# Reshaping a nanobody against a rhodanese-related sulfurtransferase

The target is a rhodanese-related sulfurtransferase from Hyphomicrobiales.

Target sequence: MRPRVPFRCLSAPAARALLGSVGPLVLDARDASAFAAGRLDGALHLSRGTLADLIAQTPRRRPILIYCYHGHASREYAQIFSDFGFLEVYSLDGGYEGWGNSG

Starting nanobody, numbered sequentially along the chain: QVQLVESGGGLVQAGGSLRLSCAASGRTSSIKAMGWFRQAPGKERDIVAAISWSFPFTYYADSVKGRFTISRDNAKNTVYLQMNSLKPEDTAVYYCNAVEEGGRFGDDYGSWGQGTQVTVSS

Backbone model:
């Protein structure tokens, strides 16, 4: 039986490295007004209303990076993607609020 | 060590309804989500509907959306699939599948029921 890791939590530096290397699908799980006001580059909005379509339309091998405000709600979504067979699912610790200046 | 038992299958005329049940027993505290798959002769086993235990989320395949409803009874560790407006294309063996910690839907070594036959005559 292979090791089963449903998803991984990443620090902001680790997430920046991931973004630079594999080009994950980036999903913003904050509310719609926060998403409209600013987001990680290329992020799509993730909500309970868009979740089923994203699961249906995204290849299982595509890496997924999910963030919310502080890194808590994104873990719930990450678990669901992992349940549906997505192979590389990541949640950003600290969320958008902790993304801050790394440069 | 989760055991799943399906029931409720049978023969029904097109346009009819059936309600499938899947009762879970054993180490049910390990269940994260449950769902229904179906397999028609000569075809792959495909997901039909799923429900999360810890998050208010349900999923439906496009082919059943609006006709099928998944629900659960936490007290009985049971999921239901209400199948309305049945079509001959819905004819298949329906399997219950449970996702446990570390698992995923469709996992060959995961928890599966024995299957229940649904046959929709034209």
């Amino acid at each position: 039986m292979r090791p089963r890791v449903p998803f991984r939590c990443l620090s902001a530096p680790a997430a920046r490295a991931l973004l630079g290397s594999v080009g994950p699908l980036v999903l913003d799980a904050r509310d719609a007004s926060a998403f409209a006001a600013g987001r990680l580059d290329g992020a799509l909005h993730l909500s309970r209303g868009t979740l089923a379509d994203l699961i249906a339309q995204t290849p299982r091998r595509r890496p997924i990076l999910i963030y919310c405000y502080h890194g808590h709600a994104s873990r719930e979504y990450a678990q669901i993607f992992s349940d549906f067979g997505f192979l590389e699912v990541y949640s950003l610790d600290g969320g958008y609020e902790g993304w801050g200046n790394s440069g | 060590q989760v055991q799943l038992v399906e029931s409720g299958g049978g023969l029904v005329q097109a346009g009819g309804s059936l309600r499938l049940s899947c009762a879970a027993s054993g180490r049910t505290s390990s269940i994260k989500a449950m769902g229904w798959f179906r397999q028609a002769p000569g075809k792959e086993r495909d997901i039909v509907a799923a429900i999360s235990w810890s998050f208010p989320f349900t999923y439906y395949a496009d082919s059943v959306k609006g006709r099928f409803t998944i629900s659960r009874d936490n007290a009985k560790n049971t999921v239901y699939l209400q199948m309305n407006s049945l079509k001959p294309e819905d004819t298949a063996v329906y399997y219950c599948n449970a996702v446990e910690e570390g698992g995923r839907f469709g996992d060959d070594y995961g928890s599966w029921g024995q299957g229940t036959q649904v046959t929709v005559s034209s």

Every structure and outcome here reflects a computer prediction of the interface, not a laboratory measurement.

## Round 1: F57Y

Binder F57, in CDR2, rests against target L51, A52, I55, I80 and F84. What does adding a hydroxyl to its ring do?

Predicted binding is weaker, and the starting design remains the current lead. No reliable pose emerges. This helical patch is nonpolar, so it probably offers a hydroxyl little room and no partner.

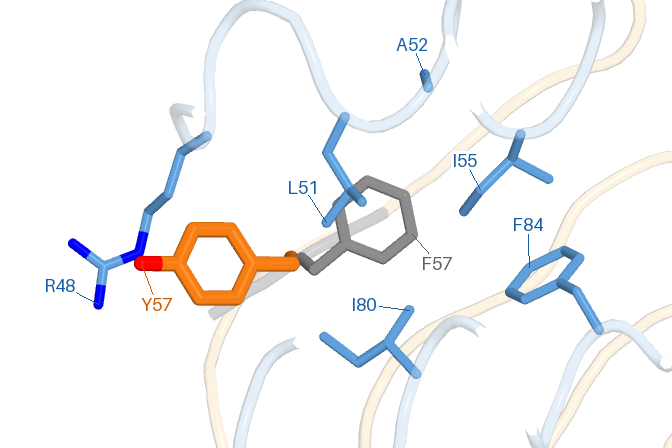
F57Y is overlaid on the earlier pose near target L51, I55 and F84, with the old side chain gray, the new one orange and target residues blue. In every panel, a dashed line is a polar contact in that particular model; the description keeps to bonds found in a majority of the models.

## Round 2: R104N and Y109E

In CDR3, R104 lies against target D83, while Y109 makes no lasting contact. How do asparagine and glutamate fare here?

The pair is a predicted loss and is dropped. The binder's placement becomes uncertain. Removing a positive charge and adding a negative one may be costly near an aspartate, but the two effects cannot be separated.

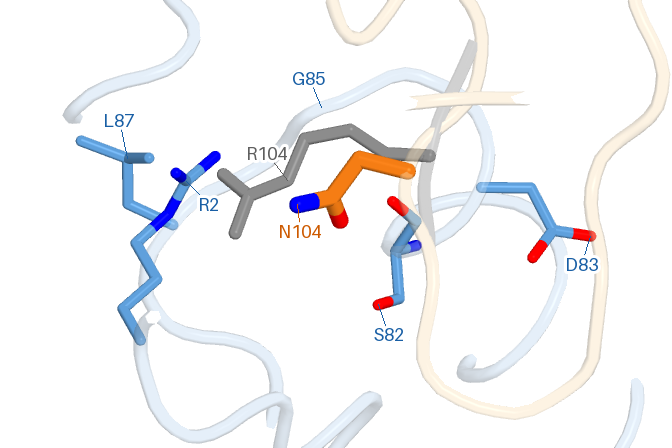
R104N is overlaid on the earlier pose near target S82, D83 and G85.

## Round 3: F57H and F105L

Binder F57 covers the nonpolar patch. F105, in CDR3, touches target F84 and shares a backbone hydrogen bond with target D83. What happens with smaller side chains at both sites?

The combination is expected to hurt, so the lead stands. There is no dependable pose, but polar histidine and ringless leucine could each weaken the packing around target F84.

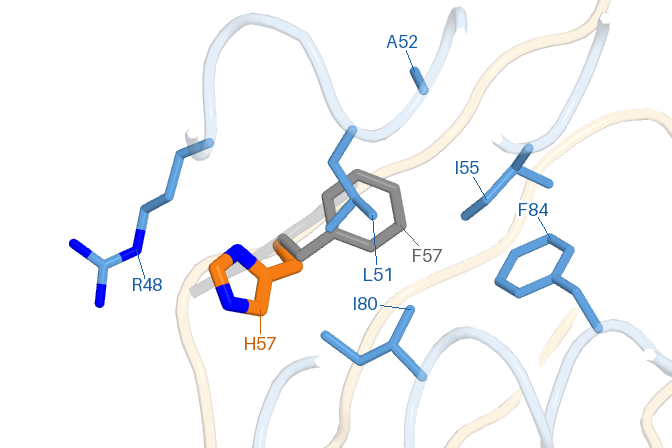
F57H is overlaid on the earlier pose near target L51, I55 and F84.

## Round 4: R104H

Binder R104 leans on target D83. How does histidine compare?

The modelled interaction gets much stronger, and this design becomes the current lead. H104 keeps the contact with target D83 and adds one with G85. A compact ring may fit where the target's helix gives way to a loop better than a long, flexible arginine does.

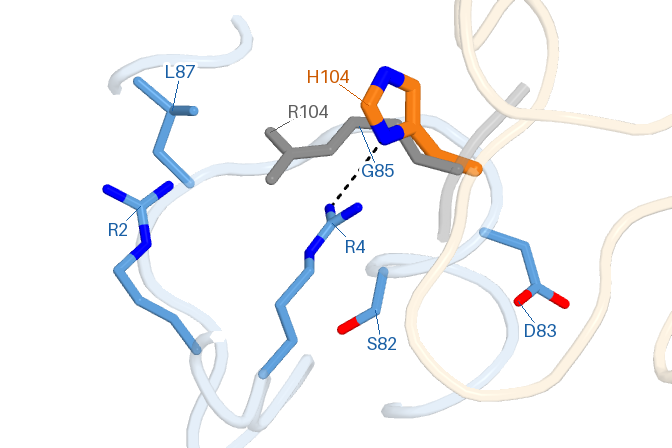
R104H is shown with target R4, D83 and G85.

## Round 5: F55M

Binder F55, in CDR2, sits among target R48, E76, Y77 and I80. What follows when methionine takes its place?

The result is a large predicted loss, and the lead keeps F55. No convincing pose is found. With these neighbors, a flexible chain may support the loop less well than a rigid ring.

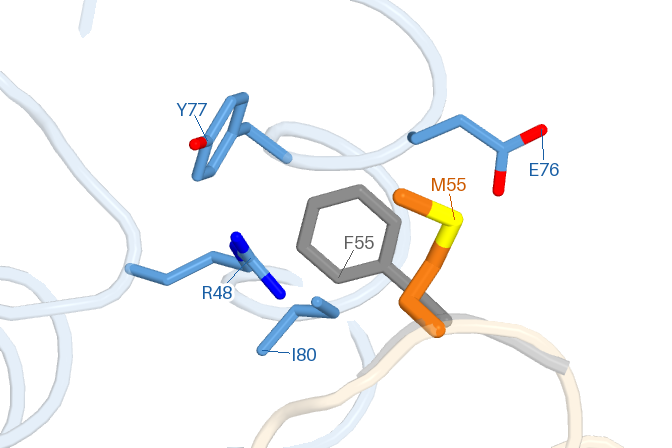
F55M is overlaid on the earlier pose near target R48, E76, Y77 and I80.

## Round 6: Y109G

Binder Y109 has no consistent partner on the target. What does removing its side chain do?

The replacement is computed to be unfavorable and is not kept. G109 only grazes target R2, so the contacts do not explain the result. Glycine may simply loosen CDR3.

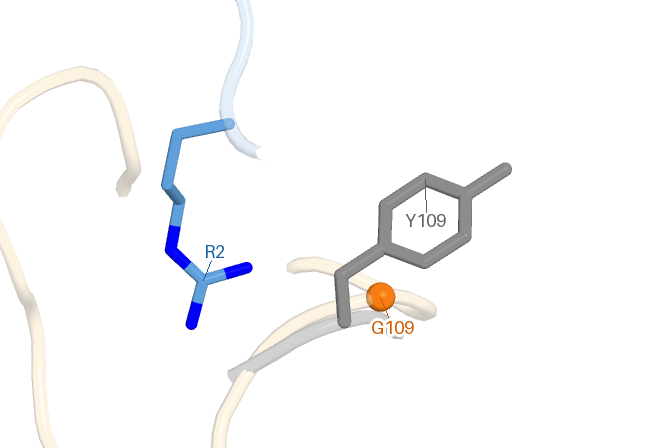
Y109G is shown with target R2.

## Round 7: K32H and F55M

K32, in CDR1, brushes target Q79 and D83, while binder F55 meets target R48, E76, Y77 and I80. How do histidine and methionine perform together?

Predicted binding is weaker, leaving the lead unchanged. The pose shifts: H32 hydrogen-bonds to target R4 and touches D83, and M55 lies against target E76, Q79 and I80. Binder S52 and S54 gain hydrogen bonds to target D83, and binder A33 reaches target F84. However, binder I47, P56 and Y59 lose their respective contacts with target F84, R48 and I55. The new contacts apparently fail to compensate.

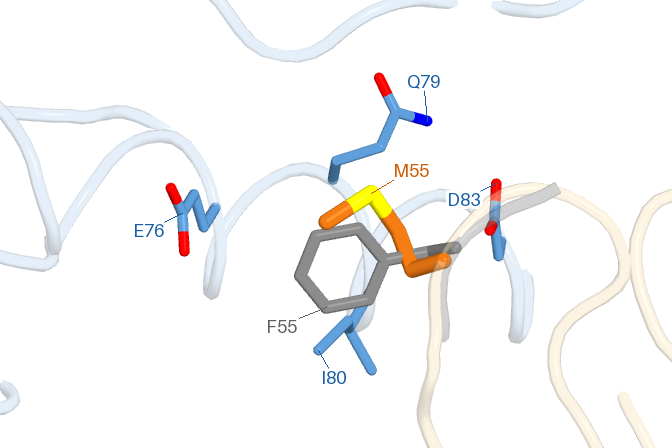
F55M is shown near target E76, Q79 and I80, with the old binder overlaid on the new pose.

## Round 8: K32H and S54G

Binder K32 skims target Q79 and D83, and S54, in CDR2, has no regular contact. What comes of histidine and glycine here?

The modelled interaction gets much weaker, and the pair is discarded. No trustworthy pose remains. The old contacts are too sparse to explain this, though glycine could alter the shape of CDR2.

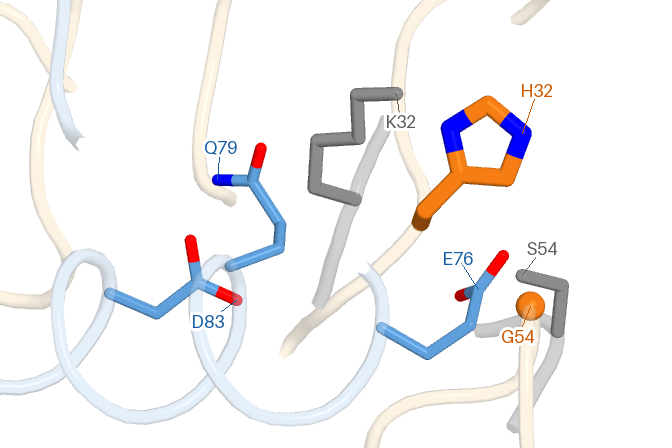
K32H and S54G are overlaid on the earlier pose near target E76, Q79 and D83.

## Round 9: S52T and F55M

Binder S52, in CDR2, just reaches target I80, and F55 contacts target R48, E76, Y77 and I80. What do threonine and methionine do as a pair?

They bring a large predicted gain, and both join H104 in the current lead. T52 lightly touches target I80, D83 and F84, while M55 rests on target E76, Y77 and I80. Binder P56 loses its packing against target R48, as does binder V99 against target D83.

Only S52T separates this design from round 5, so threonine makes the difference when M55 is present. Its branched side chain may steady the loop, although it is not tested alone.

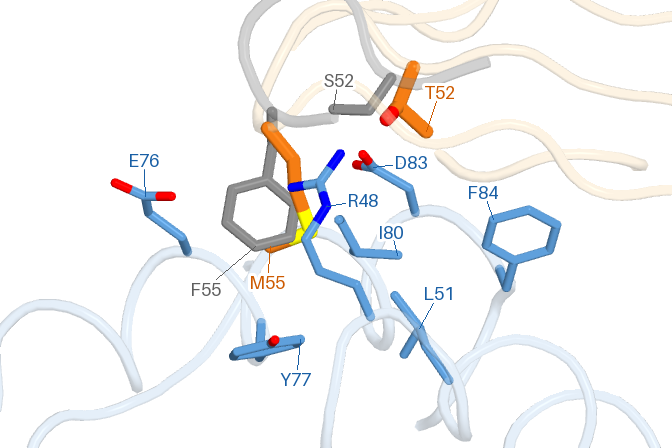
F55M and S52T are shown with target E76, Y77, I80, D83 and F84.

## Round 10: F57L

Binder F57 still spans target L51, A52, I55, I80 and F84. How does leucine, also hydrophobic, compare?

It is expected to hurt badly, and F57 stays. The binder has no well-defined pose. Hydrophobicity alone seems insufficient, perhaps because leucine cannot cover the patch as a flat ring does.

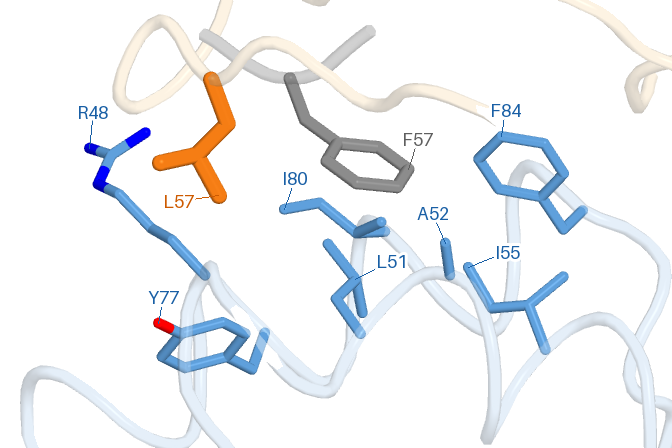
F57L is shown with target L51, I55, I80 and F84.

## Round 11: Y59I and F105K

Binder Y59 lies on target A52, I55, A56 and F84. F105 touches target F84 and bonds to the backbone of target D83. What do isoleucine and lysine bring?

Predicted binding is far weaker, so neither is kept. In a different pose, I59 meets target L51, A52, I55 and F84, but K105 has no stable contact. Losing the CDR3 anchor is a plausible cause, though Y59I may contribute.

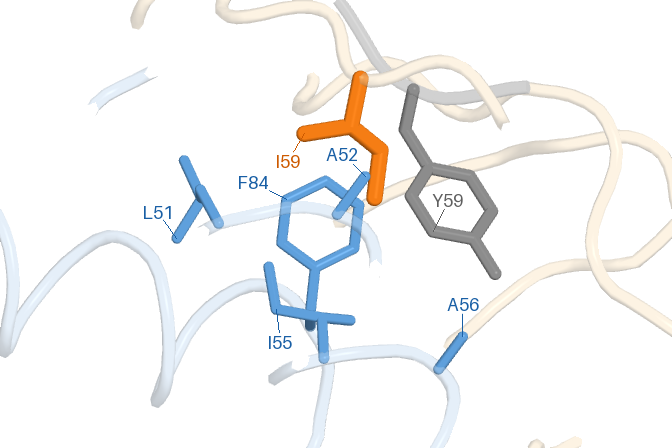
Y59I is shown with target L51, A52, I55, A56 and F84.

## Round 12: Y59M and Y109Q

Binder Y59 covers target A52, I55, A56 and F84, and Y109 now makes a backbone hydrogen bond to target R2. What if both tyrosines give way to flexible chains?

The pair is computed to be strongly unfavorable, and the lead holds. No clear pose results. Methionine may cover the helix less well than a ring, but this round cannot divide the responsibility.

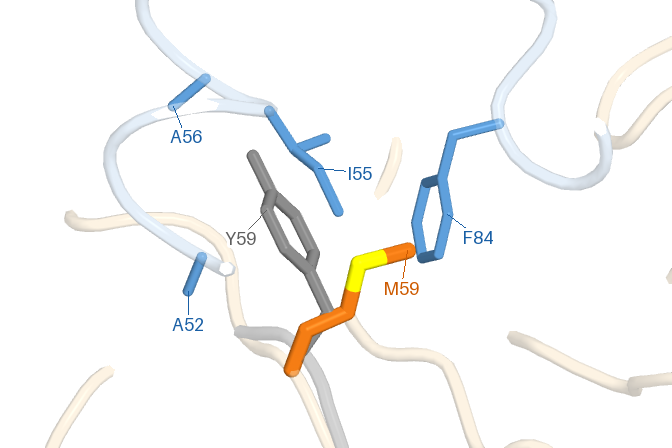
Y59M is overlaid on the earlier pose near target A52, I55, A56 and F84.

## Round 13: V99L and H104Q

In CDR3, V99 grazes target D83, while H104 nestles against target R4, D83 and G85. How do leucine and glutamine fare?

This is a large predicted loss, and both are dropped. L99 presses on target D83, and Q104 trades the histidine's packing for a hydrogen bond to the backbone of target S82. That bond may be worth less than the ring's fit, or leucine may crowd the site.

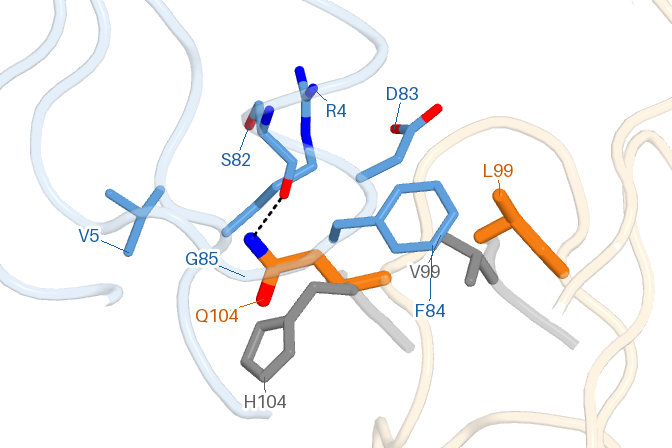
H104Q and V99L are shown with target R4, S82, D83 and G85.

## Round 14: S54T and G103V

Binder S54 skims target I80, and G103, in CDR3, brushes target R4, S82 and D83. What is the effect of branched side chains at both sites?

The modelled interaction gets far weaker, and the lead is retained. T54 rests on target Q79, while V103 only grazes target D83. Either loop may need a small residue to hold its shape.

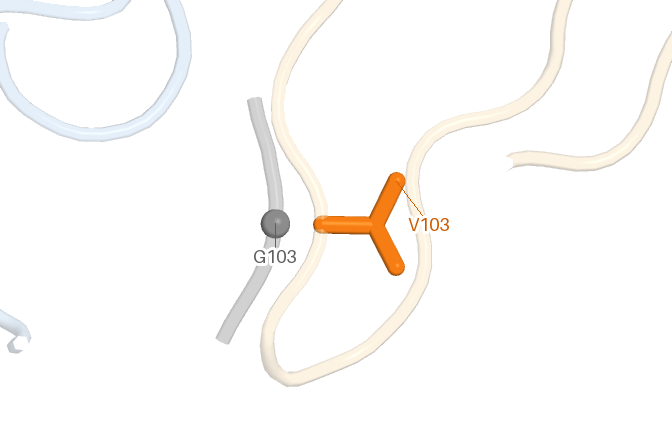
G103V is shown, with no target residue near enough to be drawn.

## Round 15: F57W

Binder F57 contacts target L51, A52, I55, I80 and F84. What does a larger ring system do?

Tryptophan is expected to hurt considerably and is set aside. It yields no credible pose. Taken with the tyrosine and leucine results, this suggests a site closely matched to phenylalanine's size and shape.

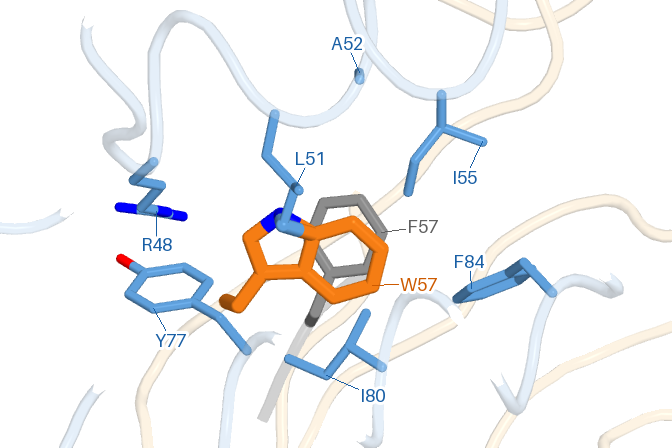
F57W is shown with target L51, I55, I80 and F84.

## Round 16: Y109Q

Binder Y109 makes a backbone hydrogen bond to target R2. What does glutamine do by itself?

Predicted binding is about the same, and the lead keeps Y109. Q109 has no persistent contact, and binder D62 comes near the like-charged target D53. The bond to target R2 appears dispensable, which points to Y59M as the main problem in round 12.

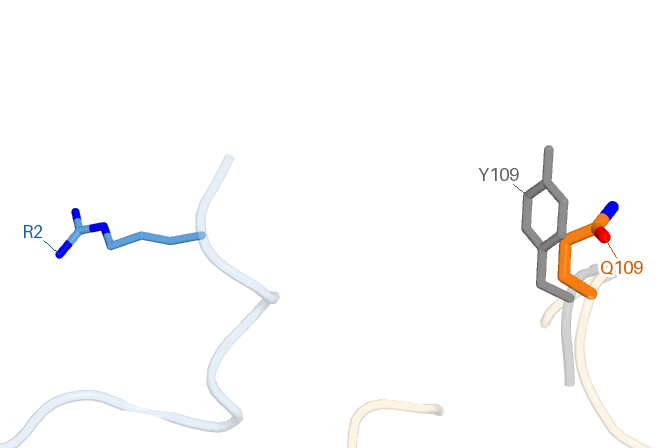
Y109Q is shown with target R2.

## Round 17: F105K and Y109W

Binder F105 engages target D83 and F84, while Y109 bonds to target R2. How do lysine and tryptophan work together?

The outcome is a large predicted loss, leaving the lead in place. No pose can be assigned with confidence. Both designs carrying K105 fare poorly, suggesting that a charged chain cannot replace the ring beside target F84, though neither isolates it.

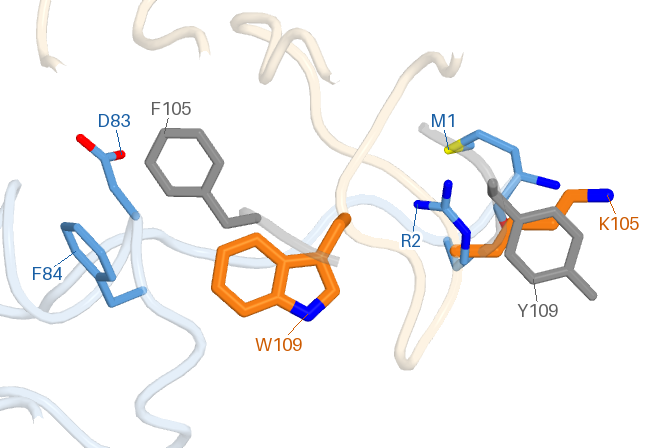
Y109W and F105K are overlaid on the earlier pose near target R2, D83 and F84.

## Round 18: K32F

Binder K32 makes only a glancing contact with target Q79. What does phenylalanine change?

The modelled interaction is essentially unchanged, so the lead keeps K32. F32 settles against target Q79, but nonpolar packing on this polar residue seems to add little.

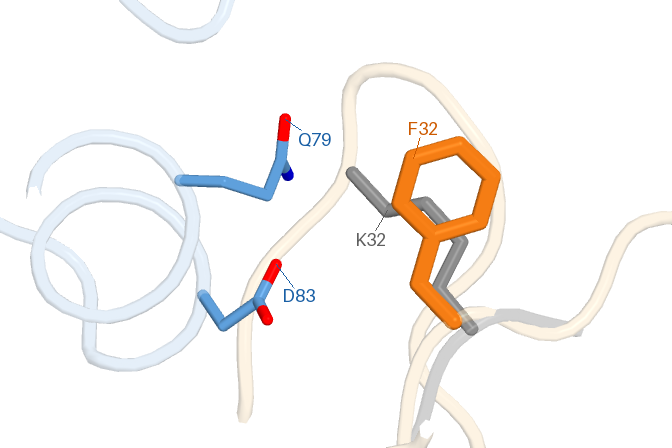
K32F is shown with target Q79 and D83.

## Round 19: K32H and S54G

Binder K32 grazes target Q79, and S54 grazes target I80. How does the pair from round 8 behave alongside T52 and M55?

Here it is expected to help, and this design becomes the current lead. H32 hydrogen-bonds to target D83, G54 has no lasting contact, and binder F105 adds packing against target D83. The new bond may contribute, but neither replacement is isolated. The reversal from round 8 suggests that the surrounding CDR2 sequence decides the pair's value.

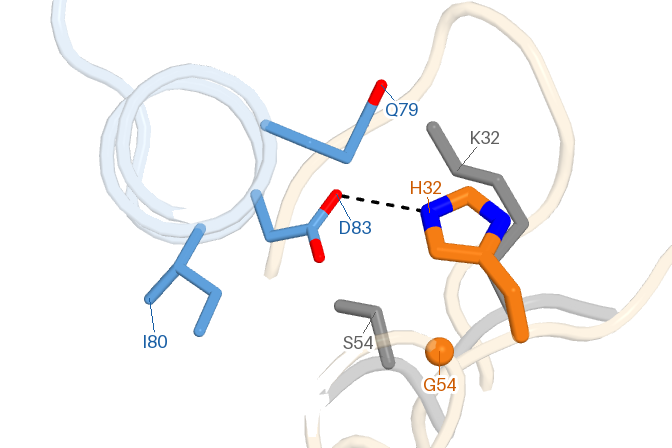
K32H and S54G are shown with target Q79, I80 and D83.

## The resulting design

The best design overall carries K32H, S52T, S54G, F55M and R104H. Its predicted binding is much stronger than that of the starting nanobody, and its interface is modelled with confidence.

Final sequence: QVQLVESGGGLVQAGGSLRLSCAASGRTSSIHAMGWFRQAPGKERDIVAAITWGMPFTYYADSVKGRFTISRDNAKNTVYLQMNSLKPEDTAVYYCNAVEEGGHFGDDYGSWGQGTQVTVSS

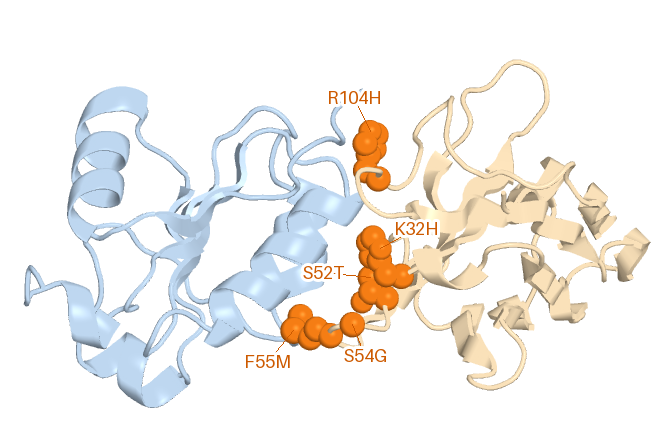
The final complex has the target in pale blue, the binder in pale orange and the side chains changed from the start as orange spheres.

## What this target wants

The predictions favor a nonpolar core over target L51, A52, I55, I80 and F84. Binder position 57 prefers phenylalanine to every alternative tried. Aromatic Y59 and F105 also appear worth keeping, and they surround target F84 together with F57 and the untested framework residues I47 and A50.

Around target D83, the predictions favor histidine at binder 104, the backbone hydrogen bond from F105, and H32 when paired with G54. M55 suits target R48, E76, Y77 and I80 only in designs that also carry T52. At the rim of the final model, binder K65 forms a salt bridge with target D53, and the backbones of binder P56 and G103 bond to target R48 and R4, respectively.

The predictions argue against resizing or adding polarity to F57, and against glycine at binder 109. Lysine at 105 and valine at 103 also look risky, though each appears only in combinations. Replacements in CDR1 and CDR2 are best judged with their neighbors, since the same change can be a predicted loss in one setting and part of a gain in another.